# Minibinder edits against an Arsenicicoccus superoxide dismutase family protein

Target, a superoxide dismutase family protein from Arsenicicoccus (possibly one domain of it): MLSTRLSASLAGLAAVALGGIGPAAAGADTDSHADSRDHGRGRTVHAQLVDRTGAAVGRVTVSSRRGVAQVELRASHLTPGWHGFHLHSVGRCEGDFTSAGSHLNPDGAQHPDHAGDLPQMLVRQDGRATLSFATDRFTAAWLLDQDGSAFIVHSSPDNYANIPTRYAPNGPDQATRSTGDAGTRQACGVVRRR

Starting minibinder: SKKEKFKEIVYEFQEILIEYIKYLNENKPSPSVKRIDPKSLEAQEDQIEEFLEDEGLEDDPEVQKLFEKFRKALKKFLKKR

Predicted structure:
Amino acid sequence: MLSTRLSASLAGLAAVALGGIGPAAAGADTDSHADSRDHGRGRTVHAQLVDRTGAAVGRVTVSSRRGVAQVELRASHLTPGWHGFHLHSVGRCEGDFTSAGSHLNPDGAQHPDHAGDLPQMLVRQDGRATLSFATDRFTAAWLLDQDGSAFIVHSSPDNYANIPTRYAPNGPDQATRSTGDAGTRQACGVVRRR
Amino acid sequence: SKKEKFKEIVYEFQEILIEYIKYLNENKPSPSVKRIDPKSLEAQEDQIEEFLEDEGLEDDPEVQKLFEKFRKALKKFLKKR
């Protein structure tokens, strides 16, 4: 049973469409019904991931309900192995993607505790990746605020700012606490409503 | 080889977890230091399991031994939260 994991299609898959799709008429637009269970602006947002050449390499979907965001990623044409995967604080994917700014971090935390610090992405030997997880560190609507946000796939693994003390007696330096040493930005996707 | 790639995937991630657990056990982190999100770690286990299945390694005894070692390390980390 455990060896199969049932393809992770288990109940933890909040992206099960039926959970969020109760009768669309569930008064999503009725303003005065305080008892409506569809209270959140729990919209779905999307990001198309492009590499530095502009080629499409993936898609991320974020769906929120009751303060929990379900994130679903599919990607292809990436290099095999672990890649750091983060939300960044500016919704712009230009050039080497430094335009996206730093990790999304409204609370002033350090890596790996930024709101934008996500599970790293494992790319399979054929260049494909799928990643599914839930988080309460943000909501879909929150990702569209003011400066927007962007997903970034990095070139290297995320070390979670974990550096052995024999190498760094005083702990990780500023760069590691900011980025997890995940390297360059190989793909970027601006978060959009559609 | 597929088996060697699997070992690299697991060892790289496992090293990060083991060193982080050692840090927590040997140090008293300040109240502002938060742990890695447990749901993030479950997603990592799922990705590793999907990798071994896609590569046809689920019945290899060496791979299963390594994966079980990884799962024990992860369980220990989640228990100490």

All structures and binding outcomes here were predicted computationally, not measured.

## A43L/E50L/E53L

The first candidate placed three leucines in the binder's helix 3. Ala43 had grazed target residues Leu131 to Phe133, Glu50 had a salt bridge to target Arg124 and a hydrogen bond to Thr130, and Glu53 had no stable contact.

With these edits in place, predicted binding fell, and the starting design remained the incumbent. No reliable binding mode emerged. Losing Glu50's polar contacts or crowding position 43 could each have contributed.

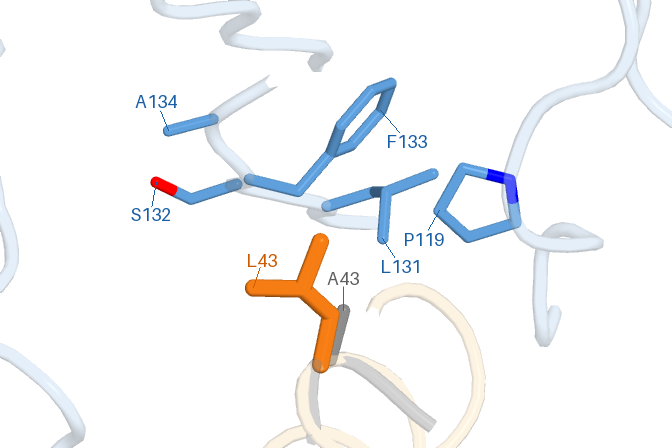
A43L overlaid on the earlier pose near Leu131, Ser132 and Phe133, with the old side chain gray, the new one orange and target residues blue. Each close-up shows one of several predicted models, with close polar atoms joined by dashes; the text goes by what most predictions agree on, which may be fewer bonds.

## D37N/Q47P/E55F

Binder Asp37 had brushed target Thr135, and Glu55 had rested against target Gln125. Binder Gln47 had hydrogen-bonded to the target backbone at Gln120 and Leu122 and packed against Leu122 and Leu131.

Where these edits were made, predicted affinity slipped, and they were dropped. The complex could not be modelled with confidence. Proline is a likely suspect, since it cannot replace glutamine's hydrogen bonds and tends to break helices.

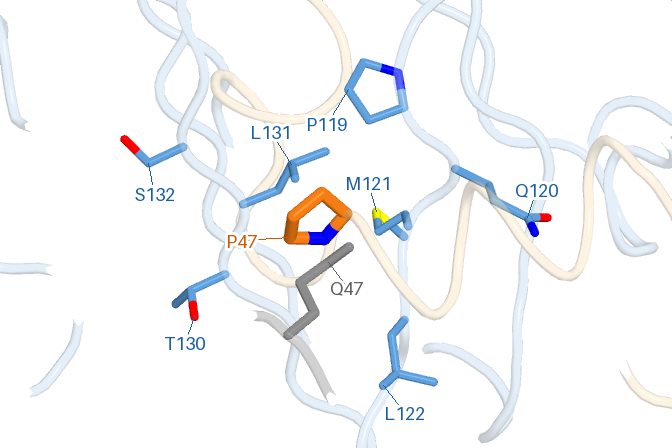
Q47P overlaid on the earlier pose beside target Gln120, Leu122 and Leu131.

## A43M

This candidate changed only binder Ala43, which lay lightly against the target strand from Leu131 to Phe133.

Provided methionine was present, the modelled hold on the target loosened, so alanine stayed. No dependable pose was found. Together with the earlier leucine, this suggested little room for a large side chain against the strand.

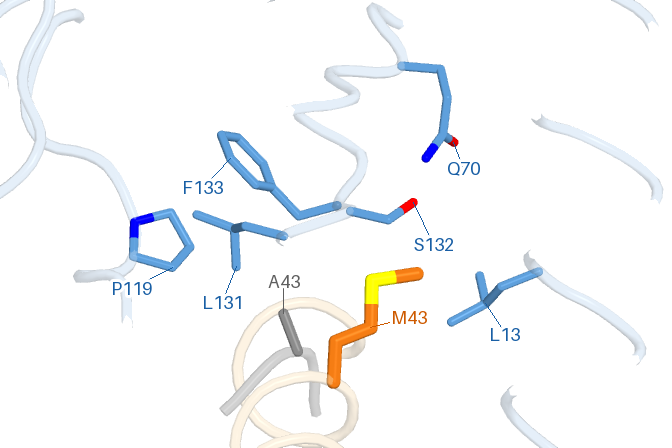
A43M with target Pro119, Leu131, Ser132 and Phe133.

## Q44L/E53S/D54I

Binder Gln44 had packed against target Trp82 and Gln120 and hydrogen-bonded to Tyr160 and the Gln120 backbone. Binder Asp54 had a salt bridge to target Arg124, while Glu53 had no lasting partner.

When these edits were introduced, the predicted complex was weaker, and the incumbent stood. The binder's placement became uncertain, plausibly because hydrocarbon side chains had replaced two polar anchors at once.

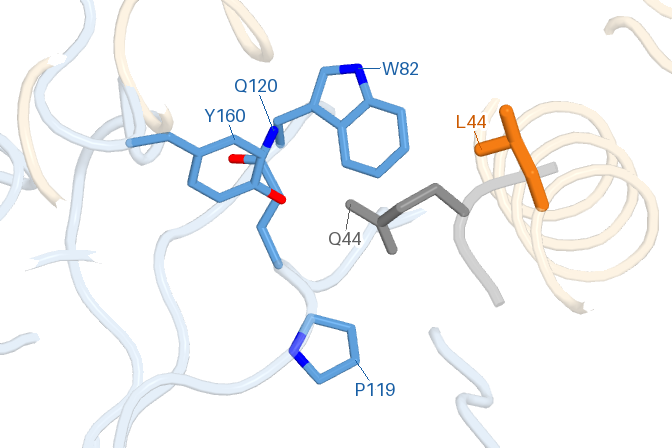
Q44L overlaid on the earlier pose among target Trp82, Gln120 and Tyr160.

## K5Y

Lys5, near the start of the binder's helix 1, had packed against only target Gln125.

With K5Y in place, predicted binding rose, and this candidate became the incumbent. The pose shifted, and Tyr5 packed against target Pro80, Arg124 and Gln125 while hydrogen-bonding to the backbone of Gly81 and Val123. Tyrosine probably suited this spot because its ring could lie against both loops while its hydroxyl reached their exposed backbone.

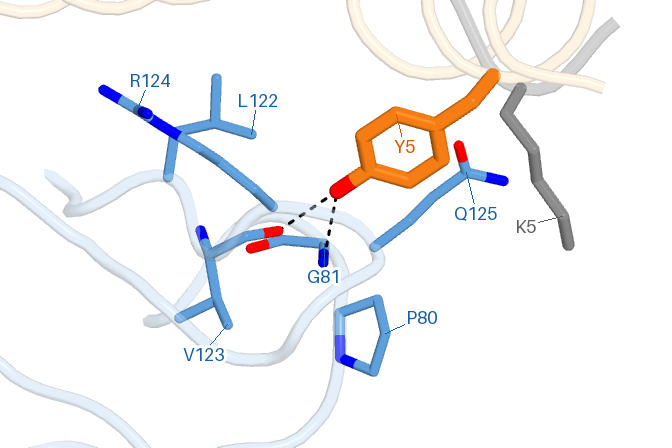
K5Y with target Pro80, Gly81, Val123, Arg124 and Gln125.

## E19K/R35P/Q47L

Binder Glu19 had touched target Pro164, and binder Arg35 had lain against Pro112 and hydrogen-bonded to the His111 backbone. Binder Gln47 still bonded to the target backbone at Gln120 and Leu122.

Where these edits were made, predicted affinity dropped steeply, and none was kept. No trustworthy pose remained. Removing two side chains that bonded to the target backbone was a likely cause, though the proline in helix 2 or the charge reversal may also have mattered.

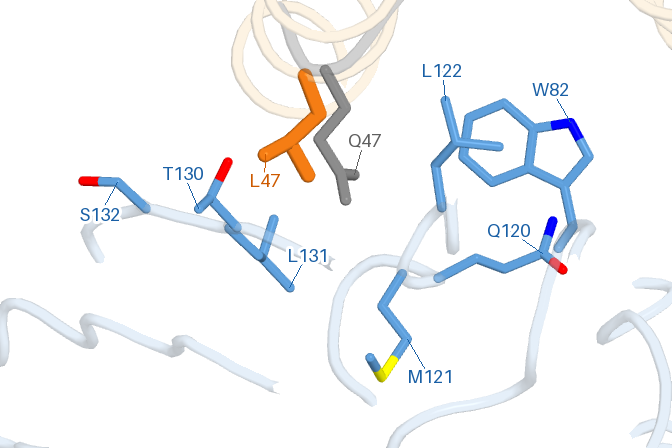
Q47L overlaid on the earlier pose near target Gln120, Met121, Leu122 and Leu131.

## F13M/E19D/S40N

Binder Phe13, Glu19 and Ser40 had packed against target Trp82, Pro164 and Pro119, respectively.

Provided all three edits were present, the modelled hold tightened, and they were carried forward with Tyr5. Met13 kept the Trp82 contact, while Asp19 only skimmed target Asn162. Asn40 packed against target Leu118 and Pro119 and added a hydrogen bond to the Asp117 backbone. Its longer reach offered a plausible explanation, although no candidate tested it alone.

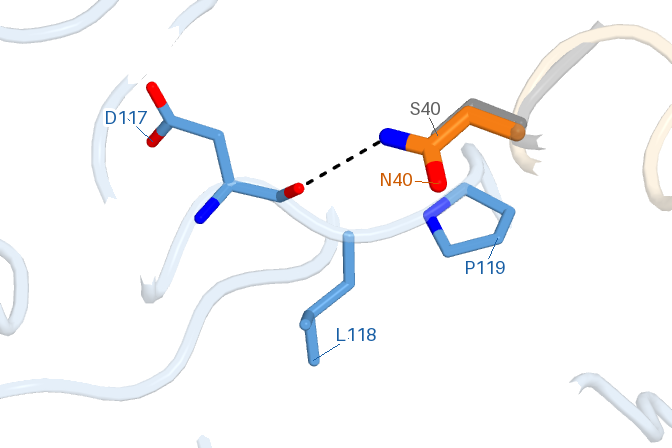
S40N with target Asp117, Leu118 and Pro119.

## Q44F

Binder Gln44 sat against target Trp82, Pro119 and Gln120, with hydrogen bonds to Tyr160 and the Gln120 backbone.

When Q44F was introduced, the predicted complex was weaker, so glutamine stayed. Phe44 packed against all four target residues but made neither hydrogen bond, and binder Asn40 lost its bond to Asp117. As the earlier leucine had hinted, this site appeared to need a polar group despite its aromatic neighbours.

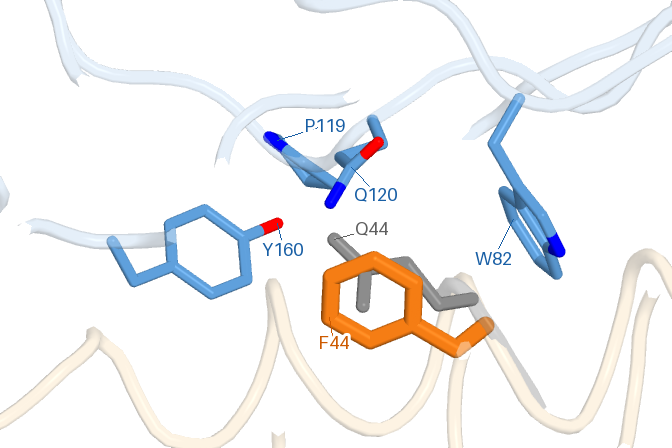
Q44F among target Trp82, Pro119, Gln120 and Tyr160.

## D19T

Asp19, in the binder's helix 1, had made only marginal contact with target Asn162.

With D19T in place, predicted binding fell, and the edit was discarded. Thr19 packed against Asn162, but binder Ile16 lost its backbone hydrogen bond to that residue, and binder Gln44 lost contacts with target Pro119 and Gln120. The local gain seemed to come at the cost of a poorer fit elsewhere.

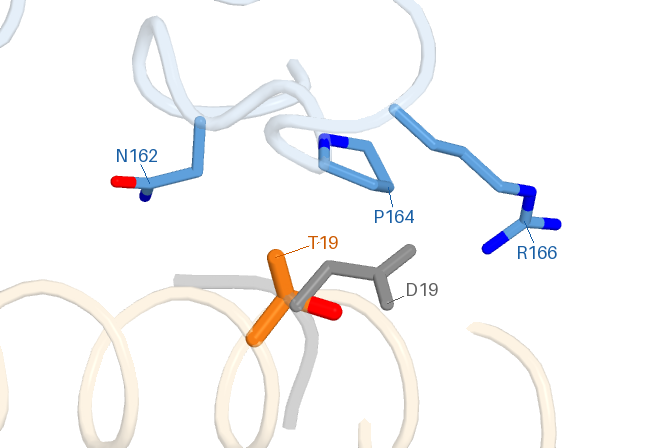
D19T near target Asn162, Pro164 and Arg166.

## K2E/Y20F/D54K

Binder Lys2 had grazed target Gln125, Tyr20 had packed against target Tyr160 and Asn162, and Asp54 had paired with target Arg124.

Where these edits were made, predicted affinity slid a long way, leaving the incumbent unchanged. The binder could not be placed confidently. Turning a salt bridge into a meeting of two positive charges at Arg124 was the most obvious suspect, but the other edits could not be cleared.

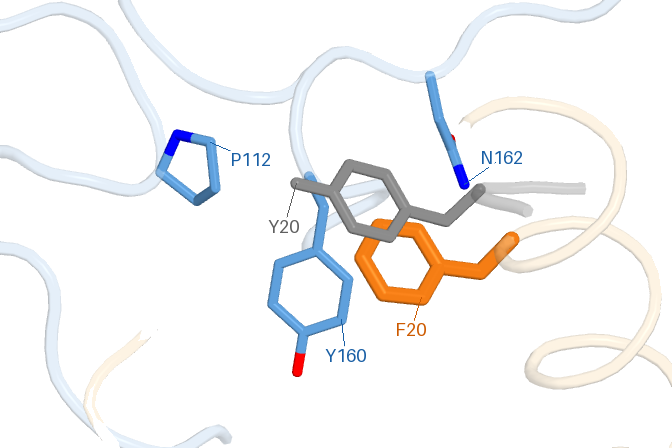
Y20F overlaid on the earlier pose near target Pro112, Tyr160 and Asn162.

## M13Q/K34T/Q47E

Binder Met13 had rested on target Trp82, and Lys34 on target Asp113. Binder Gln47 had hydrogen-bonded to the backbone of both Gln120 and Leu122 in the target.

Provided these edits were present, the modelled hold loosened greatly, and they were rejected. The pose moved. Gln13 kept Trp82 and bonded to Gln120, but Thr34 had no stable contact, and Glu47 kept only the Leu122 backbone bond. Binder Gln44 also lost its Gln120 bond. Glutamate cannot donate a hydrogen bond to a backbone carbonyl, which may explain part of the decline.

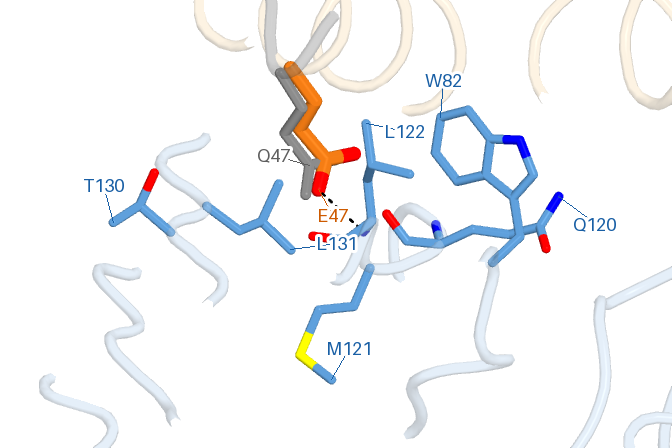
Q47E with target Gln120, Met121, Leu122 and Leu131.

## I9R

Binder Ile9 had packed against target Trp82 and Leu122, with its backbone hydrogen-bonded to Trp82.

When I9R was introduced, the predicted complex was much weaker, so isoleucine stayed. Arg9 kept those contacts and added target Gly81, but the pose shifted. The contacts alone did not explain the loss, though a long, charged side chain may have suited this hydrophobic patch poorly.

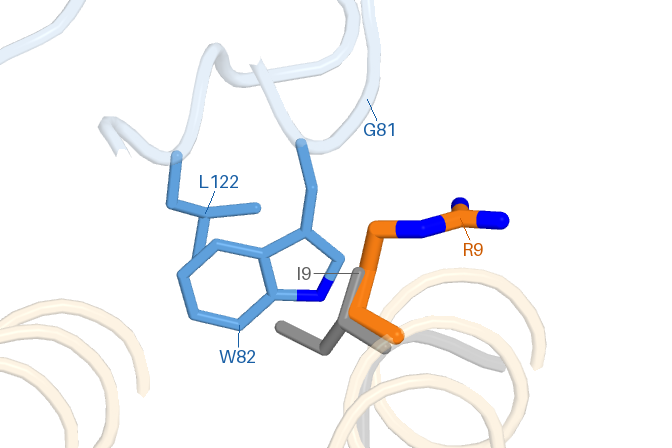
I9R with target Gly81, Trp82 and Leu122.

## D37T

Asp37, in the binder loop before helix 3, lay just within reach of target Arg137.

With D37T in place, predicted binding fell, and aspartate was retained. Thr37 had no consistent contact. Binder Tyr20 gained target Pro112, but it and Ile16 lost contacts with Asn162, and binder Asn40 lost Leu118. Aspartate may have shaped the loop or attracted Arg137 from a distance.

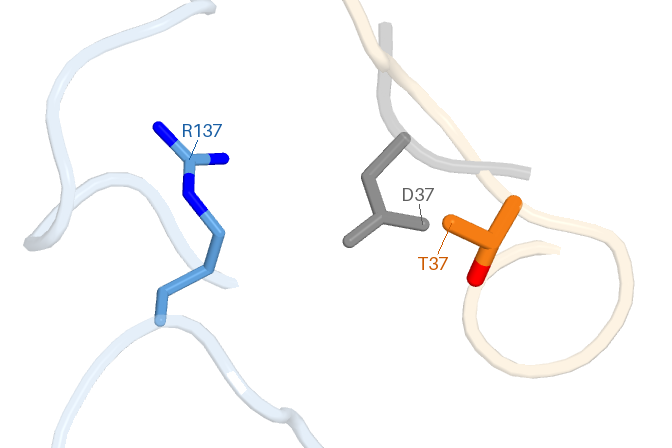
D37T near target Arg137.

## I9M/M13Q/A43N

Binder Ile9 and Met13 had both packed against target Trp82, with Ile9 also reaching Leu122. Binder Ala43 now sat against target Pro119.

Where these edits were made, predicted affinity dropped sharply, and the incumbent stood. No convincing pose was obtained. Disturbed packing around Trp82 and another enlargement at position 43 were both possible causes.

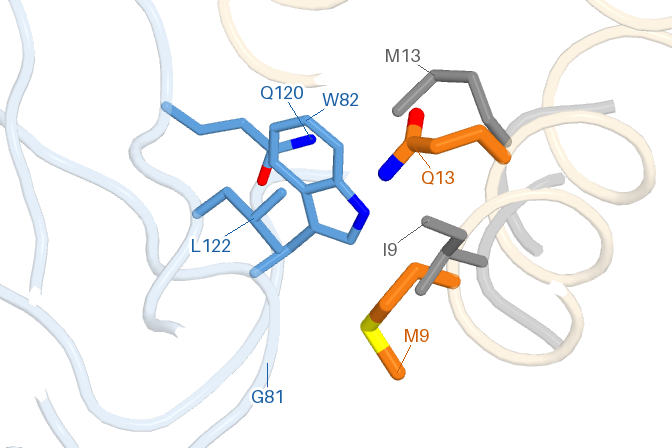
I9M and M13Q with target Gly81, Trp82, Gln120 and Leu122.

## Y23T/E42Y/E55D

Binder Tyr23 had packed against target Asn162. Glu42 and Glu55, in helix 3, had no persistent target contacts in the incumbent.

Provided these edits were present, the modelled hold tightened, and this candidate became the incumbent. None of the new residues touched the target consistently. However, binder Ser32 gained hydrogen bonds to the target backbone at Tyr160 and Ala161, while binder Lys34 lost Asp113. The benefit was probably indirect, through the seating of helix 2, and could not be assigned to one edit.

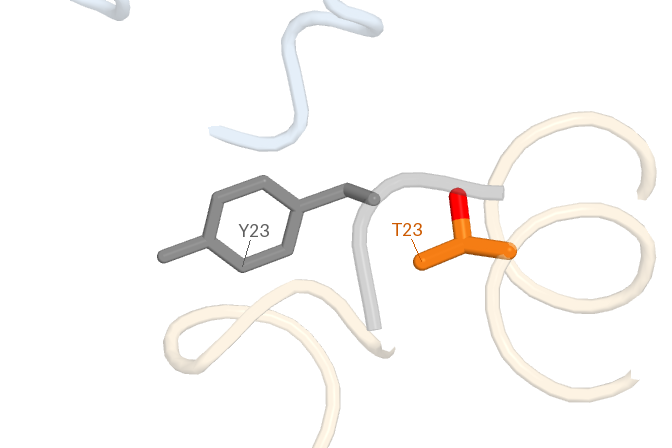
Y23T with the old binder overlaid on the new pose and no target residue close enough to draw.

## I16R/S30V/A73V

Binder Ile16 had packed against target Asn159 and Tyr160 and made a backbone hydrogen bond to Asn162. Binder Ser30 had skimmed target Ala161 and Asn162, and Ala73 had no regular contact.

When these edits were introduced, the predicted complex was weaker, and they were dropped. Arg16 traded isoleucine's contacts for a hydrogen bond to the target's Asp158 backbone, and neither valine engaged the target. Binder Glu26 gained a bond to target Thr165, but the new bonds apparently did not offset the lost contacts.

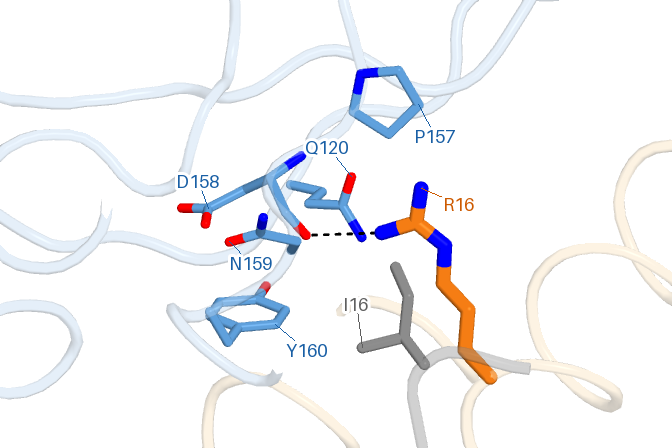
I16R near target Asp158, Asn159 and Tyr160.

## K69N

Lys69, in the binder's helix 4, had no sustained contact with the target.

With K69N in place, predicted binding fell, so lysine stayed. Asn69 made no stable contact either, yet binder Ser32 lost its contacts with target Tyr160 and Ala161. That loss fitted the outcome, but the contacts did not show how this edit caused it.

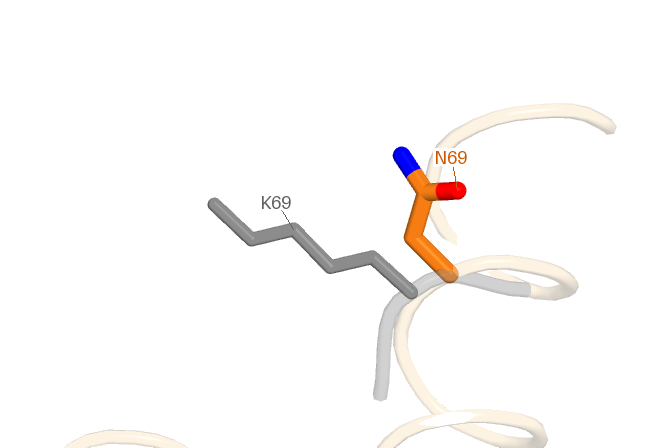
K69N, with no target residue close enough to draw.

## Final design

The best design carried K5Y/F13M/E19D/Y23T/S40N/E42Y/E55D. It was predicted to bind far better than the starting design, and its interface was modelled with confidence.

Final sequence: SKKEYFKEIVYEMQEILIDYIKTLNENKPSPSVKRIDPKNLYAQEDQIEEFLEDDGLEDDPEVQKLFEKFRKALKKFLKKR

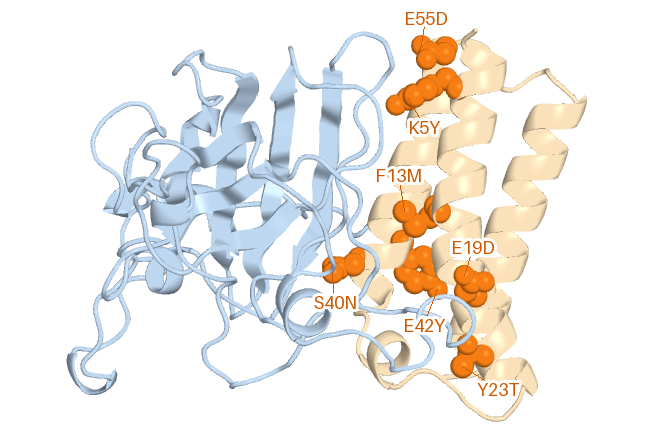
The final complex, with the target pale blue, the binder pale orange and side chains that differ from the start as orange spheres.

## What the target wants from a binder

The predictions favored hydrophobic packing around the target's Trp82, Leu122 and Tyr160, supplied by binder Ile9, Met13, Ile16, Ile48 and Phe51. They also favored side chains that hydrogen-bond to the target's loop backbones. Tyr5 was the clearest case, as the only edit that improved predicted binding by itself. Gln44 and Gln47 served the Gln120 to Leu122 stretch, Asn40 reached Asp117, Arg35 reached His111, and Ser32 reached Tyr160 and Ala161. Acidic residues at binder positions 50 and 54 complemented target Arg124.

Single edits argued against arginine at binder position 9, methionine in place of the small Ala43, phenylalanine at 44, threonine in place of Asp19 or Asp37, and asparagine at 69. Combined edits suggested, less firmly, avoiding proline in the contacting helices, replacement of Gln47 or Ile16, and positive charge facing Arg124. Overall, the predictions favored adding contacts at the rim while preserving the polar anchors in the center.